User: What surface does this 77-residue minibinder cover on its target, the ribonuclease P protein component from Candidatus Staskawiczbacteria?

Target: MLPKINRLTKKKDFDAVFKRGETIKNDFLVCKSMGNHLPEGRFGFIVSKKVSSKATQRNKIKRRLRDAAFYELKNLKKPADVVIIALPQINKKEFLEIQAAIAKFFKKI

Starting binder: EEEEEEEEEEEKRIQMAEAMAAIYIDAQEDGVISEDVDFDDFLKLKIFKEYWEEYSKDSEVAKEYDADEFLEWFKEE

Folding the sequences together gives this model.
Amino acid sequence: MLPKINRLTKKKDFDAVFKRGETIKNDFLVCKSMGNHLPEGRFGFIVSKKVSSKATQRNKIKRRLRDAAFYELKNLKKPADVVIIALPQINKKEFLEIQAAIAKFFKKI
Amino acid sequence: EEEEEEEEEEEKRIQMAEAMAAIYIDAQEDGVISEDVDFDDFLKLKIFKEYWEEYSKDSEVAKEYDADEFLEWFKEE
Repeated sequence: MLPKINRLTKKKDFDAVFKRGETIKNDFLVCKSMGNHLPEGRFGFIVSKKVSSKATQRNKIKRRLRDAAFYELKNLKKPADVVIIALPQINKKEFLEIQAAIAKFFKKI
Repeated sequence: EEEEEEEEEEEKRIQMAEAMAAIYIDAQEDGVISEDVDFDDFLKLKIFKEYWEEYSKDSEVAKEYDADEFLEWFKEE
């Protein structure tokens, strides 16, 4: 489970990433990131209604993203604020595919 | 016990922030807000409440969250 020190919590921090973050994407995820001056990476996970109309499914997807990010923290080369946005195709992906995509994104940050 | 309640409240806060960001992303993708409208500004707009109402039609969301209550929370930041 991703610790709280690794979670984005404040609207100003989300806003900064949305405005100035660099974007990497594939067919089922968009990753926006910007360097921070903190000891740790911080992550937000966005699953909108366009991905699923059911809150339980959106929460399940967020949990999978959080778990994948936690497993792949070792691949994050430098601390960054990172927002990961799910796209509808994520509904067709296995956990290992999600984890592999997260690993690739973290290596590029 | 006190630590568990604090962690549960913090998790609710984080999940609400992520839900509001999801609504912002949907509004951007729909083209109903301009590129100038940042996340902080979007949360102050009437159109945010319209999107939140649609988002919260799912009964699980409606049970957990009141957008106006959560927005008051964010104003303190």

Reply: It covers a face rich in lysine and arginine, around a hydrophobic patch formed by target Phe14, Phe18, Ile46 and Ile85. The binder's first helix crosses that patch, its second lies by target Lys11 and Asp15, and its third reaches target Lys49 and Arg58. All structures and binding changes here are computed from modelled interfaces rather than measured. Each variant is compared with the parent sequence, the best design so far.

User: What does Glu7Tyr/Asp30Arg do?

Reply: The predicted effect is negative. Binder loop position 7 merely trades a glancing contact with target Lys4 for one with Met1. In the first helix, Arg30 gives up the aspartate's salt bridge to target Lys50, and binder Asp26 loses its contacts too. Placing a positive charge near lysine plausibly contributes.

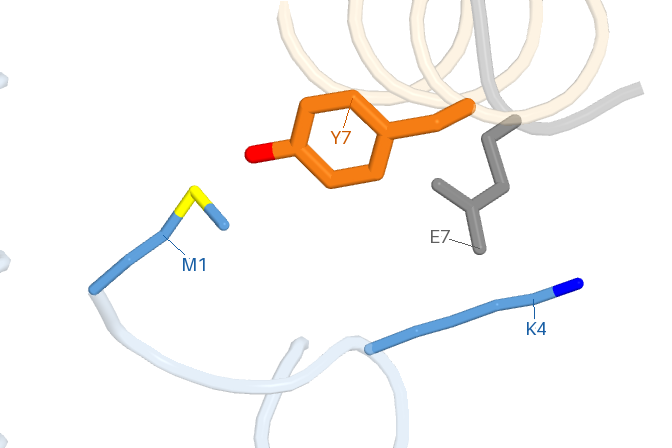
Glu7Tyr near target Met1 and Lys4, with the old side chain gray, the new one orange and target residues blue. Each close-up shows one of several predicted models, with close polar atoms joined by dashes; the text goes by what most predictions agree on, which may be fewer bonds.

User: And Glu7Tyr/Asp26Lys/Leu43Asp?

Reply: This has a strongly negative predicted effect, with no reliable bound arrangement. Binder Asp26, in the first helix, normally hydrogen-bonds to target Ser48 and rests against Lys50, where a lysine could be repelled. Binder Glu7 and Leu43 only graze the target, though a charge at 43 might disturb the fold.

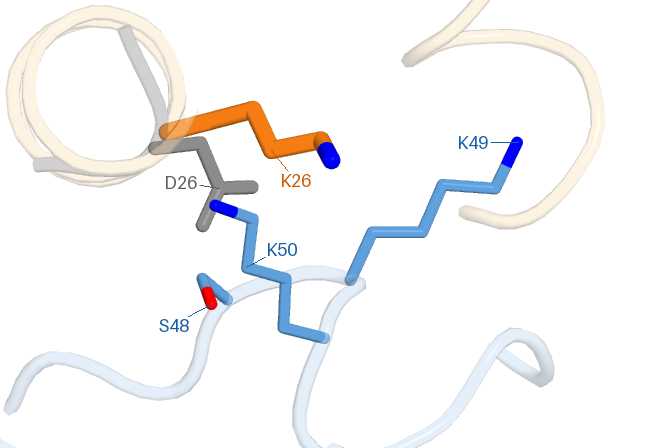
Asp26Lys overlaid on the earlier design's pose, by target Ser48, Lys49 and Lys50.

User: How about Phe39Leu/Tyr55Ile?

Reply: The predicted effect is neutral, and the parent sequence stays. In the second helix, Leu39 keeps target Lys11 and Asp15 but no longer reaches Phe14 or Phe18. In the third, Ile55 loses the tyrosine's contact with target Arg58. New packing by binder Met20 and Ala21 may compensate.

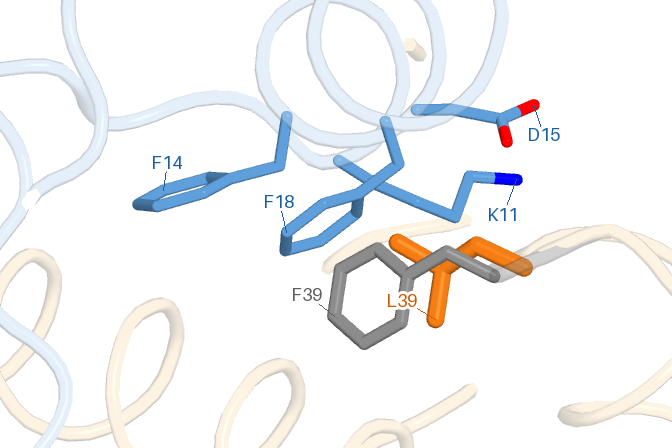
Phe39Leu among target Lys11, Phe14, Asp15 and Phe18.

User: What happens with Glu54Arg/Lys75Gln?

Reply: The prediction is negative. Third-helix Arg54 retains a backbone hydrogen bond to target Lys49 but forfeits the glutamate's salt bridge. Binder loop position 75 brushes target Lys11 either way, so the charge reversal seems the likelier cause.

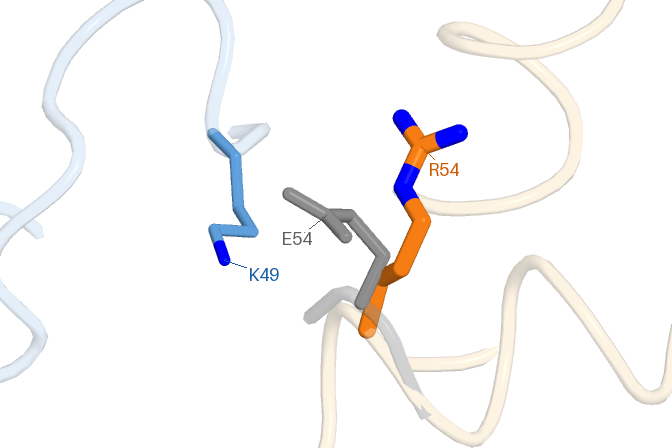
Glu54Arg beside target Lys49.

User: What about Glu11Thr/Ala22Pro/Asp40Gln?

Reply: Their predicted effect is sharply negative, and the binder cannot be placed with confidence. The swaps remove the acids that pair binder Glu11 with target Arg7 and binder Asp40 with target Lys11. Proline may also distort the first helix where Ala22 meets target Ser48.

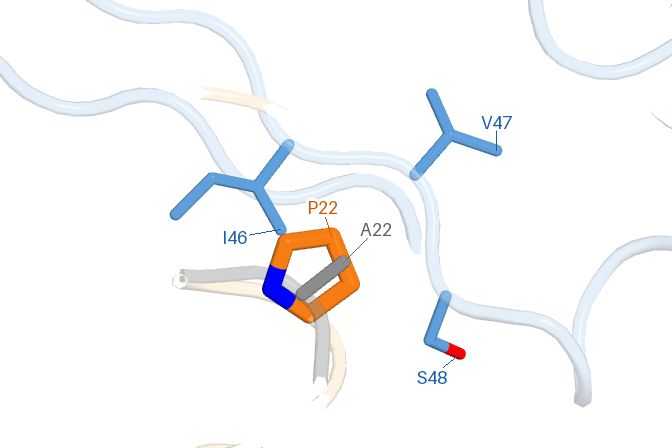
Ala22Pro near target Ile46, Val47 and Ser48.

User: How does Ile14Met/Asp30Glu/Glu54Phe fare?

Reply: A large negative effect is predicted. First-helix Met14 keeps target Arg7 but exchanges Thr9 for Arg66, while binder Glu18 shifts a salt bridge from target Arg7 to Arg66. Binder Glu30 and Phe54 still touch target Lys50 and Lys49, respectively, without the former salt bridges. Disrupted charge pairing may add up across these sites.

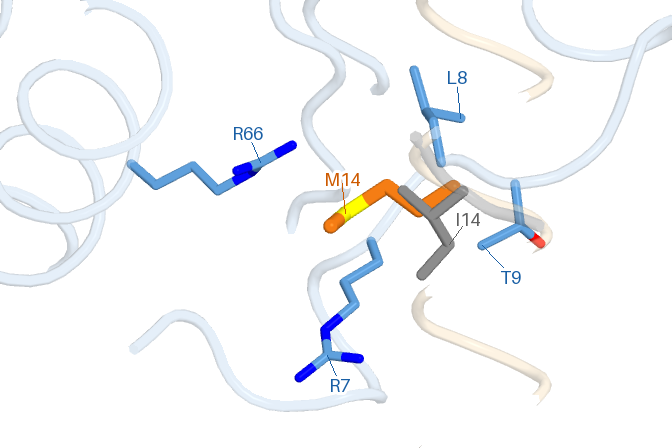
Ile14Met with target Arg7, Leu8, Thr9 and Arg66.

User: And Glu18Tyr/Asp58Glu/Glu77Asp?

Reply: The predicted effect is strongly negative, leaving no trustworthy pose. In the parent sequence, first-helix Glu18 pairs with target Arg7 and Lys62 and hydrogen-bonds to the Phe45 backbone, a network a bulky, neutral ring probably cannot sustain. Binder Asp58 and Glu77 also bond to the target's backbone, at Ala55 and Lys11, so their altered lengths could matter.

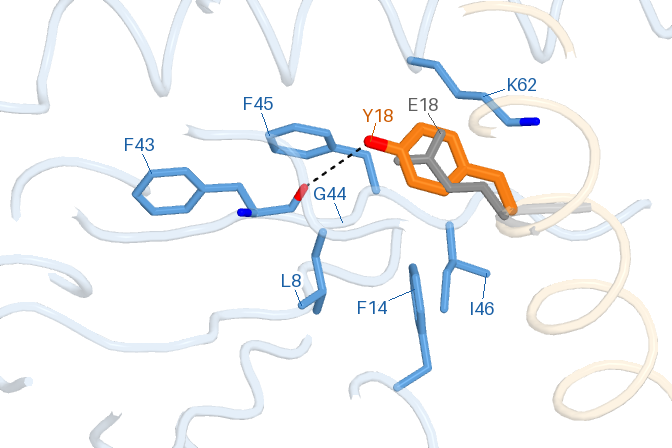
Glu18Tyr amid target residues including Phe14, Phe45, Ile46 and Lys62.

User: What comes of Tyr24Met/Asp58Glu?

Reply: It comes out negative in the prediction. First-helix Met24 loses the tyrosine's packing against target Phe18. Third-helix Glu58 only skims target Ser53, Lys54 and Ala55, without the aspartate's backbone bond. Either the missing ring or the longer acid could be responsible.

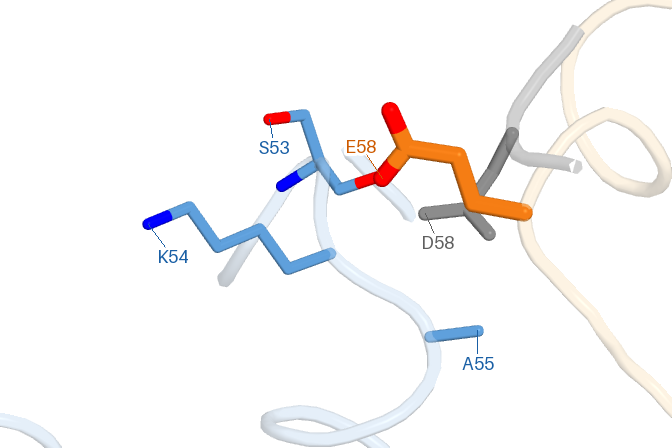
Asp58Glu beside target Ser53, Lys54 and Ala55.

User: What does Ala22Leu/Glu60Ala give?

Reply: A large negative predicted effect, with no dependable complex. Binder Glu60, in the fourth helix, hardly reaches the target, whereas Ala22 sits directly against target Ser48. Leucine may simply be too large for that gap.

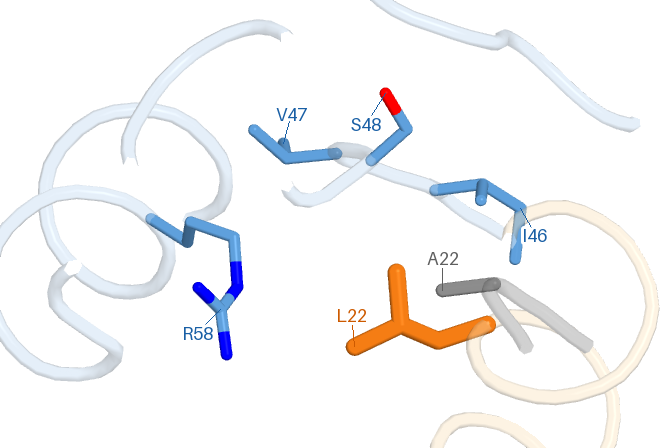
Ala22Leu near target Ile46, Val47, Ser48 and Arg58.

User: How about Glu8Ser/Asp38Ser?

Reply: The predicted effect is positive, and this becomes the parent sequence. Both swaps lie in loops, and position 8 has no lasting target contact before or after. Binder Asp38 pairs with target Lys19 but also sits close to the like-charged Asp15, whereas serine only grazes both. Relief from repulsion may outweigh the lost salt bridge, and binder Asp40 gains a backbone hydrogen bond to target Asp15.

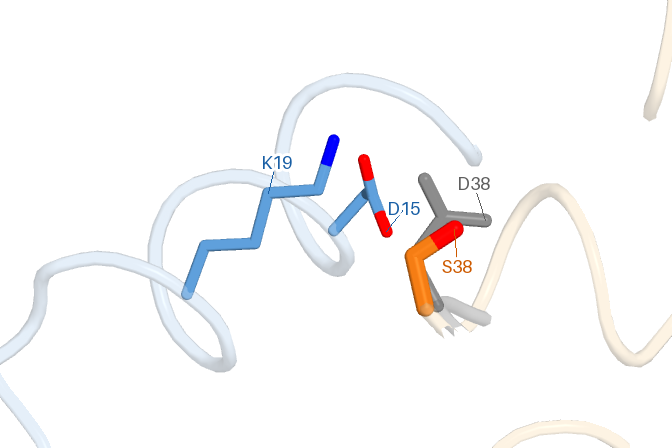
Asp38Ser by target Asp15 and Lys19.

User: And Ala22Tyr/Glu29Trp?

Reply: Here the predicted effect is strongly negative. Both first-helix residues reach further: Tyr22 adds target Lys49 to Ser48, and Trp29 adds target Ile85 and Leu87 to Lys50. Binder Tyr55 and Asp40 lose some packing. Crowding is possible, but the contacts alone do not explain so large a drop.

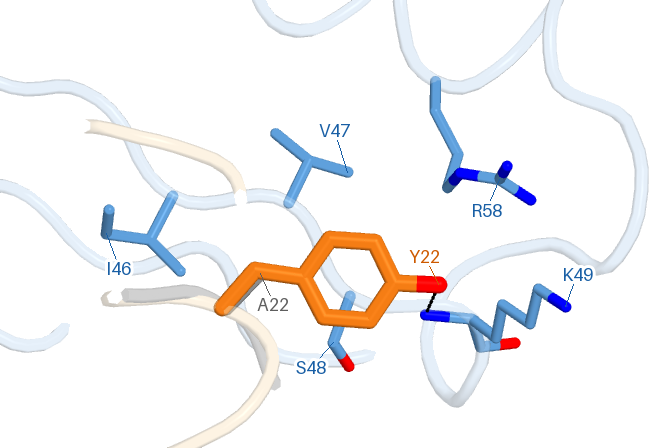
Ala22Tyr with target Ile46, Val47, Ser48, Lys49 and Arg58.

User: What happens with Tyr24Met/Asp40His?

Reply: The pair has a negative predicted effect. Binder Met24 again loses target Phe18, and second-helix His40 gives up the salt bridge to target Lys11 and the backbone bond to Asp15. Both variants with Met24 fall behind, suggesting that the ring helps, though neither isolates it.

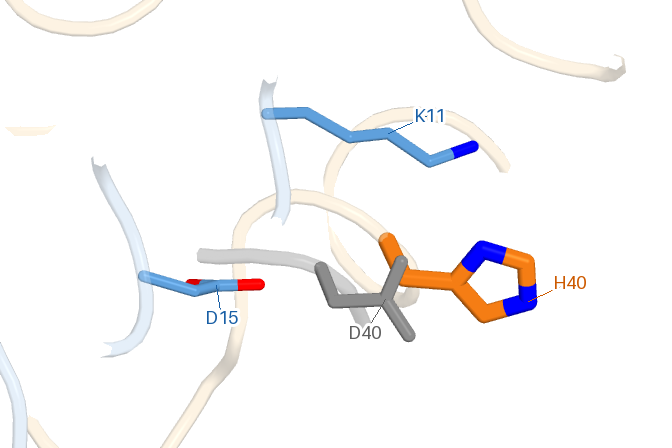
Asp40His near target Lys11 and Asp15.

User: How does Glu18Ile/Ala22Leu/Glu54Asp do?

Reply: The prediction is heavily negative, and no credible pose emerges. Isoleucine cannot reproduce binder Glu18's salt bridges, and Leu22 again puts bulk by target Ser48. Any contribution from shortening binder Glu54, next to target Lys49, cannot be separated out.

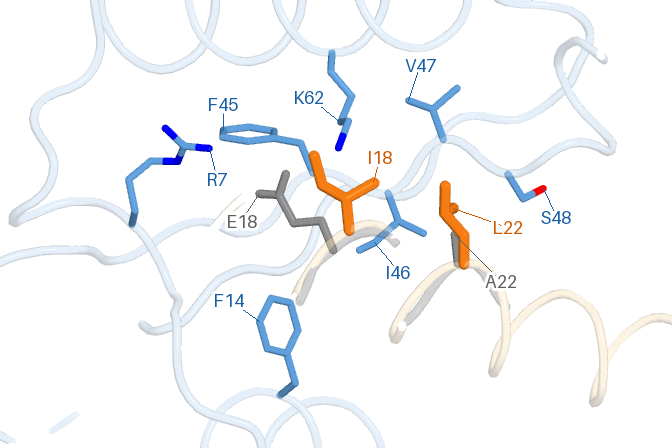
Glu18Ile/Ala22Leu overlaid on the earlier design's pose, near target residues including Arg7, Phe45, Ser48 and Lys62.

User: What about Ile14Val/Glu77Ile?

Reply: A negative effect is predicted. The shorter Val14 keeps target Arg7 but loses Thr9, and binder Glu18 again switches from target Arg7 to Arg66. At the binder's end, Ile77 only brushes target Lys10, where glutamate packs. Isoleucine at 14 may help position the first helix.

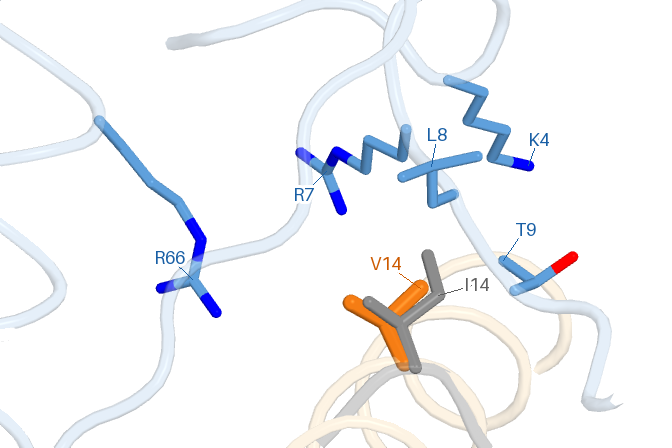
Ile14Val with target Lys4, Arg7, Leu8, Thr9 and Arg66.

User: And Glu1Gly/Ala17Leu/Asp40His?

Reply: The predicted effect is strongly positive, and all three swaps enter the parent sequence. First-helix Ala17 scarcely reaches target Thr9 and Phe14, while leucine packs against both, plus Lys10 and Lys11. Binder Arg13 and Glu77 gain hydrogen bonds to the target's backbone. Position 1 makes no steady contact either way, and His40 keeps only the backbone bond to target Asp15, so leucine filling spare space is the likeliest explanation, though it is not tested alone.

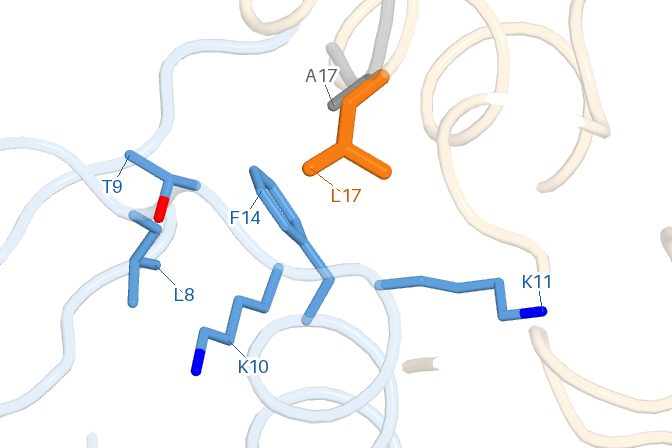
Ala17Leu among target Leu8, Thr9, Lys10, Lys11 and Phe14.

User: What does Phe39Tyr/Phe74Tyr do?

Reply: Its predicted effect is strongly negative. Binder Tyr39 keeps target Asp15 and Phe18 but loses Lys11 and Phe14. Fifth-helix Tyr74 gains hydrogen bonds to target Lys11 and Asp15, while binder His40 loses its bond to that aspartate. The earlier Leu39 variant sheds contacts at no net cost, so the added hydroxyls may fit poorly here.

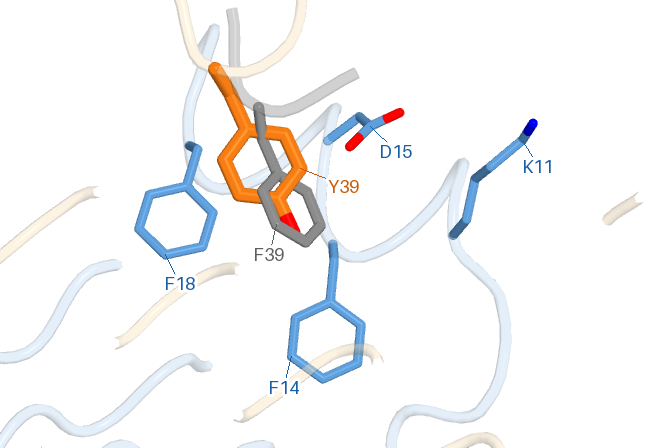
Phe39Tyr beside target Lys11, Phe14, Asp15 and Phe18.

User: How about Ala22Leu/Ser38Asp/Glu77Met?

Reply: A large negative effect is predicted, with the binder's placement uncertain. Leu22 may crowd target Ser48, and Asp38 restores a like charge near target Asp15. Met77 replaces a glutamate that lies against target Lys10 and Lys11 and bonds to the latter's backbone.

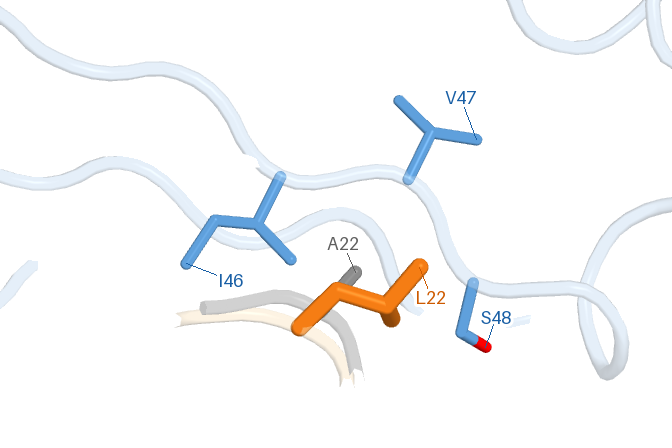
Ala22Leu by target Ile46, Val47 and Ser48.

User: And Ile23Ala/Glu29Ala/Glu60Asp?

Reply: The predicted effect is negative. Binder positions 23 and 60 have no stable target contact before or after, and Ala29 still touches target Lys50, so the contacts offer little explanation. Losing an acid near that lysine, or internal support from binder Ile23, might matter.

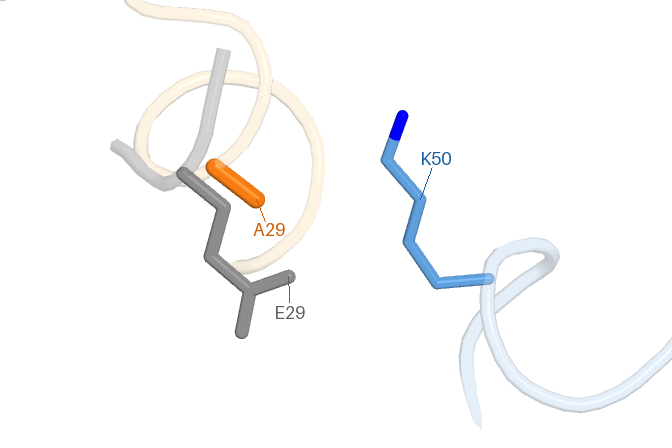
Glu29Ala next to target Lys50.

User: Which design is best overall?

Reply: The one carrying Glu1Gly/Glu8Ser/Ala17Leu/Asp38Ser/Asp40His. Its predicted binding is far better than the starting binder's, and its interface is modelled with confidence.

Final binder: GEEEEEESEEEKRIQMLEAMAAIYIDAQEDGVISEDVSFHDFLKLKIFKEYWEEYSKDSEVAKEYDADEFLEWFKEE

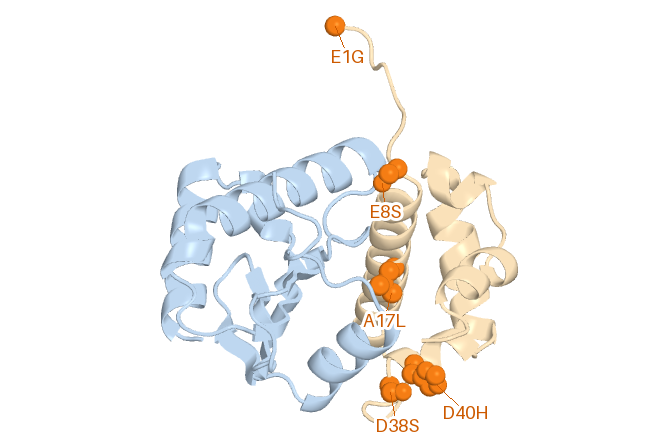
The whole final complex, with the target pale blue, the binder pale orange and side chains that differ from the start as orange spheres.

User: What does this target want from a binder?

Reply: The predictions favor a closely fitted hydrophobic center with acids placed against the target's basic residues, although the swaps come in groups and individual roles are inferred. The first helix carries most of the interface. Binder Leu17 fills the space by target Thr9 and Phe14, binder Ile14 meets target Arg7 and Thr9, and binder Tyr24 and Ile25 cover target Phe18. Binder position 22 appears to need a small residue like alanine. Position 39 suits phenylalanine and may tolerate leucine.

Among the acids, the predictions favor binder Glu18 paired with target Arg7 and Lys62, and binder Asp26, Asp30 and Glu54 along the target loop from Ser48 to Lys50. Near target Asp15 they favor a neutral serine at binder position 38, and the acid at 40 appears dispensable.

They argue against bulk or proline at binder position 22, nonacidic replacements at 18, positive charges at 26, 30 or 54, and tyrosines at 39 and 74 together. Extra size seems to help only where the target leaves room for it.